# Side-chain replacements in a minibinder against a tetratricopeptide repeat family protein

The target was a tetratricopeptide repeat family protein, built from repeating helices. Its binding site ran across several of them, a surface rich in aromatic residues and methionines with charged residues at its edges. No binding was measured for this document; every structure and effect is a prediction.

Target sequence: MSDSSNIDIYNADLSSGVTAFDTKNFTMAYQLLAPLATKGNAEALWRVGMMQMNGLGMVENQPLGFENFLQAAGKGHAFAHHMLGVAYMTGEGVEKDIIQSIEWFKKGAKFGISGPMYTLGMLFEDGKEVKQDLEKAQFWFDKADRVSL

Starting binder, 64 residues: MRLDAEARVKRKLKPFKRNLKNLTAEEQVQYFAFRAFYRYFRRRRRASGGDDDDDDDDDDDDLD

In the starting model, the binder's second helix made most of the contacts, stretching from target F21 and W46 to target K128 and E129. Its first helix lay against target Y118, M122, E125 and D126. Each mutant was made from, and compared with, the current lead, initially this starting binder.

## 1. V29T

The first replacement modeled was V29T, and it appeared to enhance binding to the target. In the second helix, binder V29 had rested against target W46, F79 and M83. Threonine kept F79 and M83 but exchanged W46 for H82. A less hydrophobic side chain may suit the neighborhood of that histidine, although no hydrogen bond from T29 was seen. This mutant became the current lead.

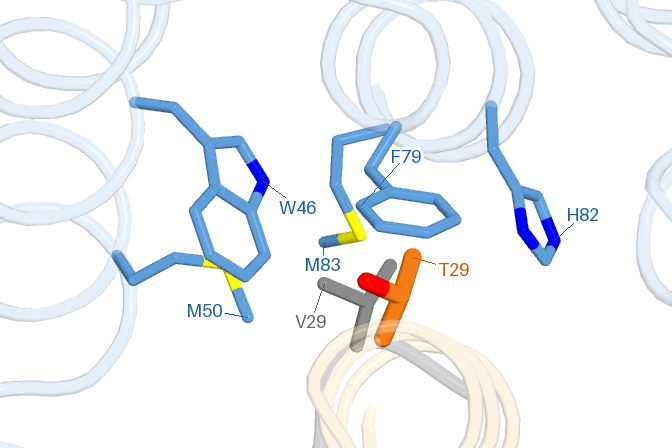
Close-up of V29T, with the old side chain in gray, the new one in orange, and target W46, M50, F79, H82 and M83 in blue. Each close-up shows one of several predicted models, with close polar atoms joined by dashes; only those that persist from model to model count as bonds in the text.

## 2. L63F

After L63F, predicted binding of the target remained comparable. Binder L63, in the C-terminal tail, had touched target K24 and F26. Phenylalanine kept both, reached target L56 and made a backbone hydrogen bond to K24. Losses elsewhere, including the salt bridge from binder R39 to target E92, may have offset these gains. The replacement was not kept.

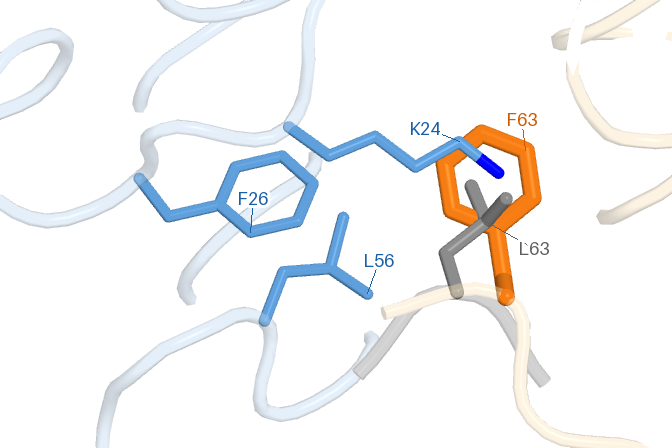
Close-up of L63F with target K24, F26 and L56.

## 3. K21D and F37L

Of the current lead and the K21D/F37L mutant, the better predicted binder was the mutant. Binder K21, in the loop between the helices, had only grazed the acidic target D22, whereas aspartate formed a salt bridge with target K24. In the second helix, binder F37 had contacted target V86, M89, F105, T119 and M122; the smaller leucine kept only V86 and M89.

The new charge pair may have helped, or leucine may have let the helix settle, since binder Q30 now reached target G115 and binder F34 reached target H82. Neither replacement was tested alone, and both were carried forward.

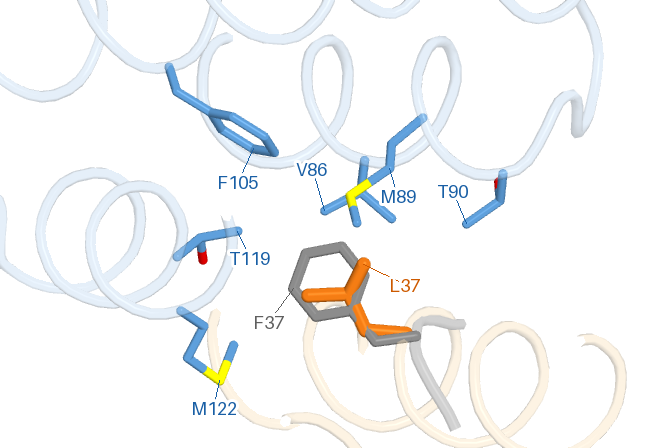
Close-up of F37L with target V86, M89, T90, F105, T119 and M122.

## 4. F34L and L37I

Modeling suggested that, with F34L and L37I, the binder retained its affinity. Binder F34 had lain against target H82, Y118 and M122, while leucine merely brushed M122. Isoleucine at binder position 37 preserved the contacts with target V86 and M89. The ring at 34 therefore seemed dispensable in this combination, and either branched isomer could serve at 37. The current lead stood.

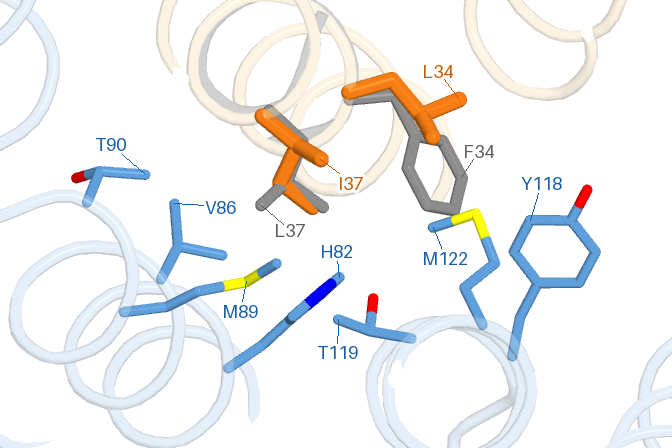
Close-up of L37I and F34L with target H82, V86, M89, T90, Y118, T119 and M122.

## 5. F34V and A36E

F34V and A36E were modeled together and appeared to impair binding severely. The mutant could not be placed reliably on the target, so its contacts were unknown. Binder A36 had sat just within reach of target V86, T90 and E92, where glutamate could bring crowding and charge repulsion. Valine, a poor helix former, also removed the ring that had met target H82, Y118 and M122. Either could have contributed, and both were dropped.

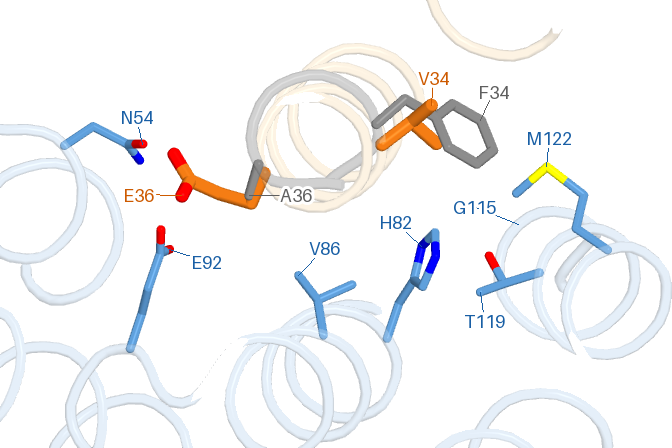
Close-up of F34V and A36E, laid onto the earlier design's pose, with target N54, H82, V86, E92, G115, T119 and M122.

## 6. F32M and R44W

With F32M and R44W, computed binding deteriorated sharply. Methionine at binder position 32 still reached the phenylalanine's partners, target M50, N54 and L56. Binder R44, farther along the second helix, had formed salt bridges with target D126 and E129. Tryptophan stayed against target K128 and hydrogen-bonded to E129, but could not pair charges. The lost salt bridges were a plausible cause, though methionine may also have filled its site less well. Neither replacement was retained.

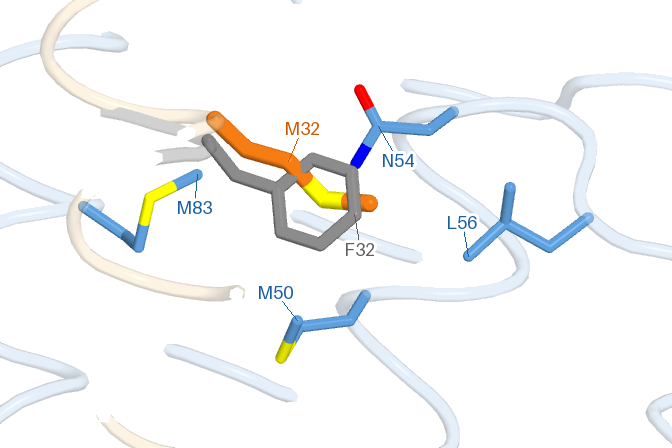
Close-up of F32M with target M50, N54, L56 and M83.

## 7. F32N and A33V

Between the current lead and the F32N/A33V mutant, the predictions favored the current lead by a wide margin. The small, polar asparagine at binder position 32 kept target M50 but lost N54 and L56. Binder A33 had touched only target H82, and valine also met W46 and M83. The binder shifted on the target, and its D21 lost the salt bridge to target K24. Reduced hydrophobic cover at 32, crowding at 33, or both may have displaced it. The mutant was discarded.

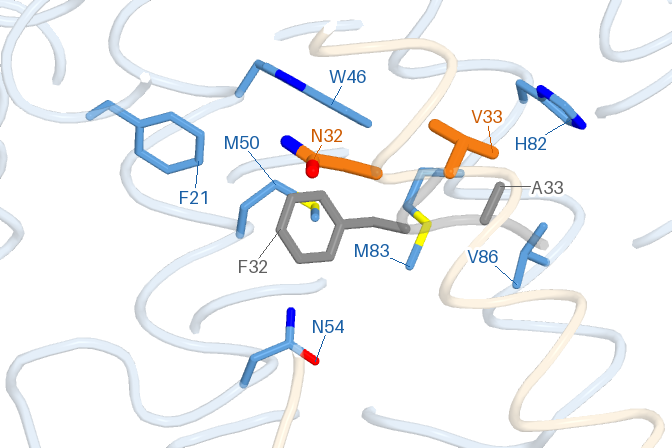
Close-up of A33V and F32N with target F21, W46, M50, N54, H82, M83 and V86.

## 8. F41M and R43K

Upon F41M and R43K, the binder kept about the same modeled affinity. Binder F41 had leaned on target M89, and binder R43 had skimmed target T90 and E92. Neither new side chain engaged the target consistently, suggesting that those contacts in the second helix had contributed little. The current lead was unchanged.

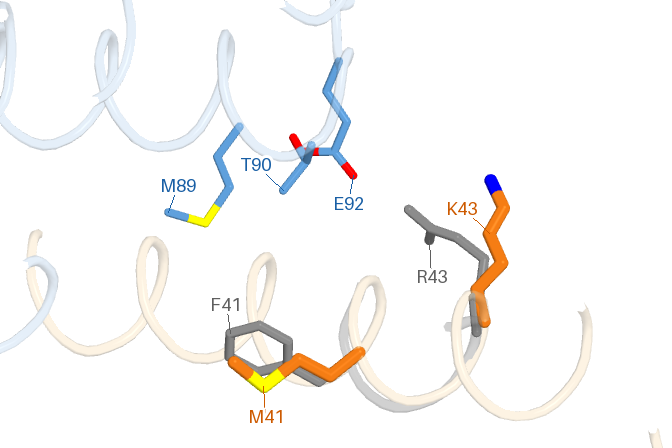
Close-up of F41M and R43K with target M89, T90 and E92.

## 9. A5M and F32K

Modeled next were A5M and F32K, which appeared to weaken binding greatly. In the binder's first helix, methionine kept the contact of A5 with target D126 and added M122. Lysine at binder position 32 held only target M50, losing N54 and L56. A charge probably suited this largely nonpolar patch poorly, although the added bulk at position 5 could not be excluded as a cause. Both were dropped.

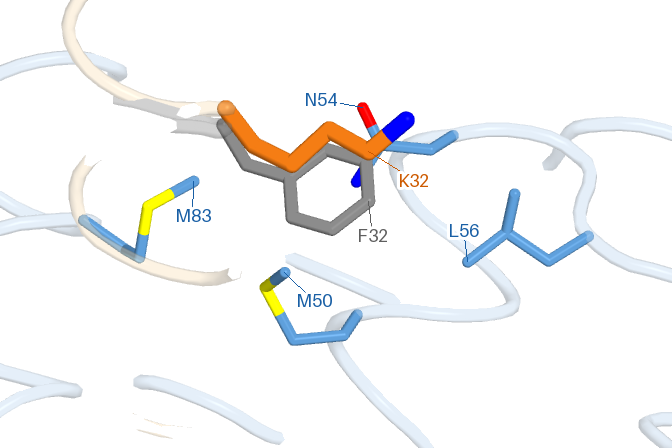
Close-up of F32K with target M50, N54, L56 and M83.

## 10. R8K and R35H

Predicted binding after R8K and R35H stayed much as it was. Binder R8, in the first helix, had lain along target M122, E125 and F141 and formed a salt bridge with E125. Lysine lost F141 but kept M122 and the salt bridge, so positive charge may have mattered more than arginine's shape. Binder position 35 made no lasting contact with either side chain. The mutant was not adopted.

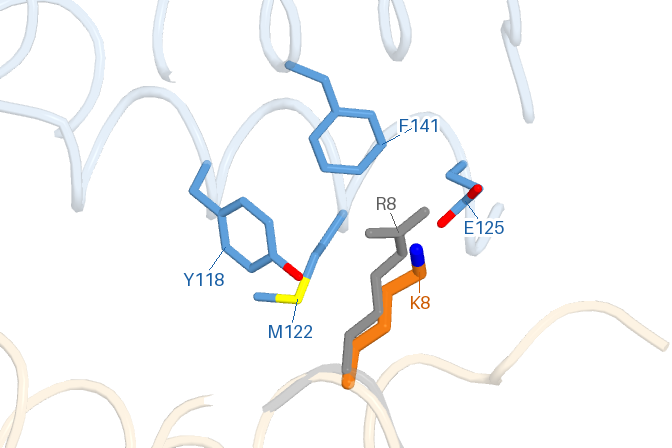
Close-up of R8K with target Y118, M122, E125 and F141.

## 11. L20I and T29A

Of the current lead and the L20I/T29A mutant, neither was predicted to be the better binder. Binder loop position 20 only grazed target K24 in both. Alanine at binder position 29 kept target F79, gave up H82 and M83, and picked up W46. This suggested that threonine's hydroxyl was not essential, and that its earlier benefit may have come from removing some of valine's nonpolar bulk. The current lead was retained.

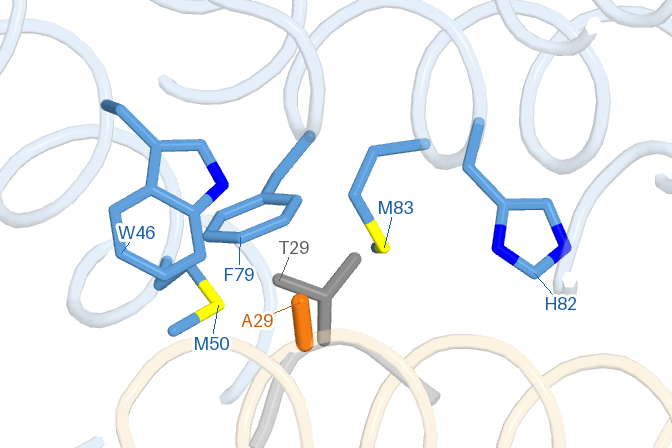
Close-up of T29A with target W46, M50, F79, H82 and M83.

## 12. A25G and F32M

Modeling indicated that, with A25G and F32M, the binder lost affinity. Binder A25, near the start of the second helix, had nestled against target W46 and F79. Glycine, which lacks the methyl group and tends to loosen helices, only brushed target D22, W46 and R47. Binder M32 kept target M50 and L56 but missed N54, and polar links to target D22 and K24 disappeared elsewhere. Either replacement could have been responsible, and neither was kept.

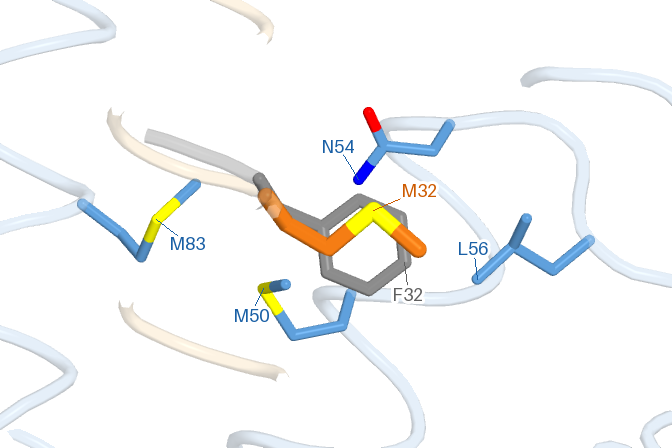
Close-up of F32M with target M50, N54, L56 and M83.

## 13. F16L and F41Y

The pair F16L and F41Y was modeled and appeared to strengthen binding. Binder position 16, in the first helix, had no persistent target contact before or after. Binder Y41 rested on target M89 just as phenylalanine had. Elsewhere, binder R44 was no longer close to the like charge of target K128, but that had also happened with F41M/R43K, without benefit. The contacts did not explain the gain. Both replacements entered the current lead.

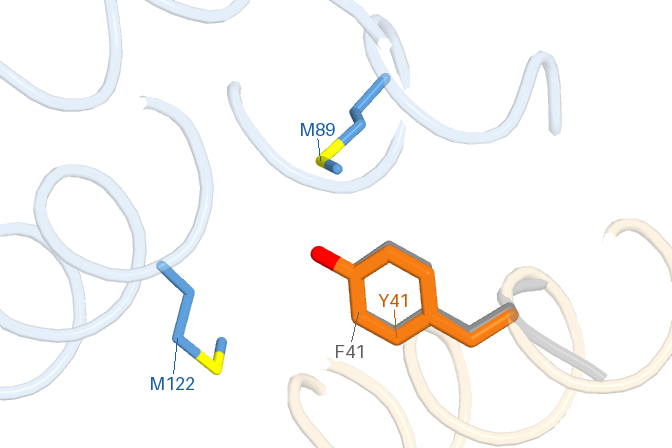
Close-up of F41Y with target M89 and M122.

## 14. K12R and A33E

Following K12R and A33E, predicted binding deteriorated. Arginine at binder position 12 lay against target Y118, as lysine had. Glutamate at binder position 33 kept alanine's contact with target H82, added V86, and hydrogen-bonded to H82 and T119, while binder Q30 lost its hydrogen bond to target S114. Fitting a larger, charged group into this space may have cost more than the new bonds returned. The pair was rejected.

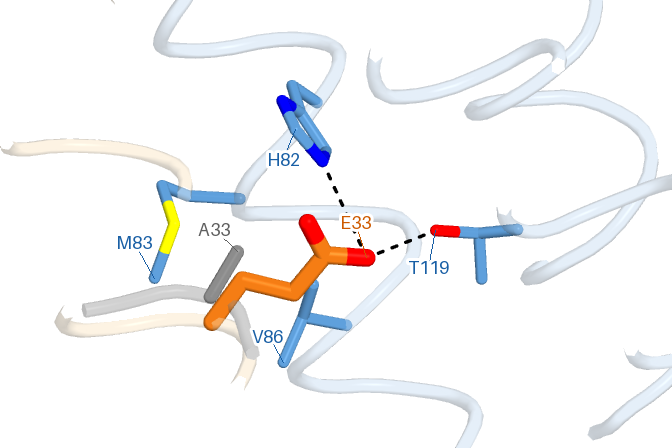
Close-up of A33E with target H82, M83, V86 and T119.

## 15. A5K and Y41R

Comparing the current lead with the A5K/Y41R mutant, the better computed binder was the current lead. Lysine at binder position 5 lost target D126 and scarcely reached E125. Arginine at binder position 41 left target M89 and only skimmed M122 and D126. Neither formed a salt bridge despite the nearby acids. Binder L37 also lost target V86 and M89, which may explain why this mutant suffered when the one carrying M41 had not. Neither replacement was carried forward.

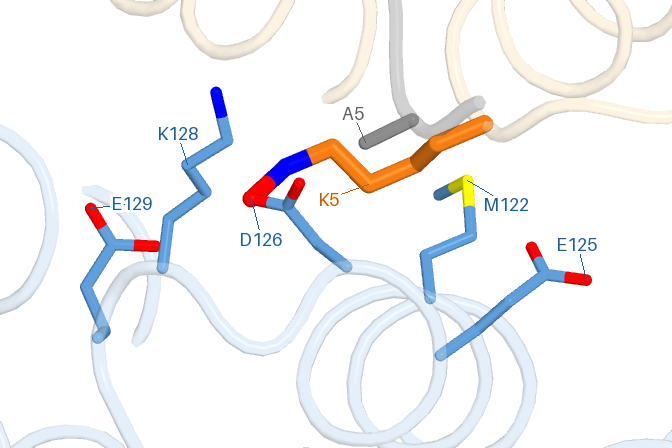
Close-up of A5K with target M122, E125, D126, K128 and E129.

## 16. A25S and R39E

With A25S and R39E, the binder was predicted to retain its affinity. Serine at binder position 25 preserved the contacts with target W46 and F79 and added a hydrogen bond to target R47. Glutamate at binder position 39 gave up arginine's salt bridge with target E92. The two effects may have canceled, or both may have been small. The current lead stayed in place.

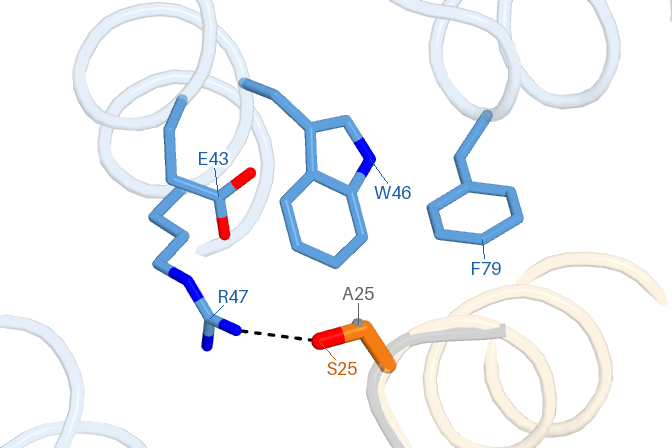
Close-up of A25S with target E43, W46, R47 and F79.

## The final design

The best design overall came from mutant 13 and carried F16L, K21D, V29T, F37L and F41Y. It was predicted to bind far better than the starting binder, with a confidently modeled interface.

Final sequence: MRLDAEARVKRKLKPLKRNLDNLTAEEQTQYFAFRALYRYYRRRRRASGGDDDDDDDDDDDDLD

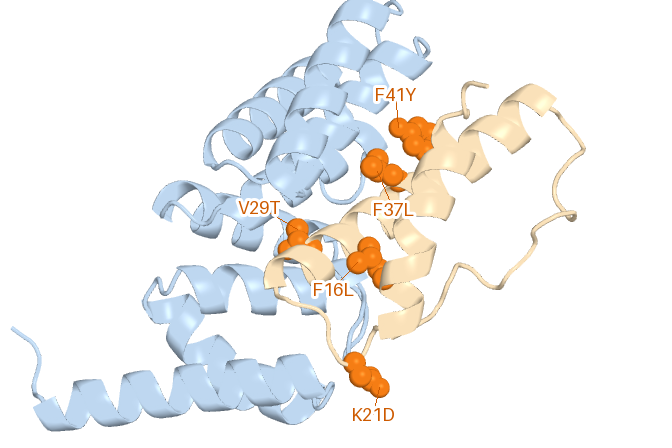
The whole final complex, with the target in pale blue, the binder in pale orange, and the side chains that differ from the start as orange spheres.

## What the target wants from a binder

The predictions favored a helix with compact side chains facing target W46, F79, H82 and M83: alanine or serine at binder position 25, threonine or alanine at 29, and alanine at 33. Beside them, they favored phenylalanine at 32, against target M50, N54 and L56; every mutant that replaced it fared worse, though each carried another replacement too. Binder position 34 accepted phenylalanine or leucine, and 37 accepted leucine or isoleucine against target V86 and M89. Tyrosine at 41 was favored together with leucine at 16.

Around the edges, the models favored complementary charges: arginine or lysine at binder position 8 for target E125, arginine at 44 for target D126 and E129, and aspartate at 21, introduced with L37, for target K24. Binder Y40, never varied, hydrogen-bonded to target K96 and E129.

With the caveat that these replacements came in pairs, the predictions argued against polar or charged residues at binder position 32, larger residues at 5 or 33, glycine at 25, arginine at 41, loss of the charge at 44, and valine at 34 combined with glutamate at 36. Additional contacts alone did not reliably improve predicted binding.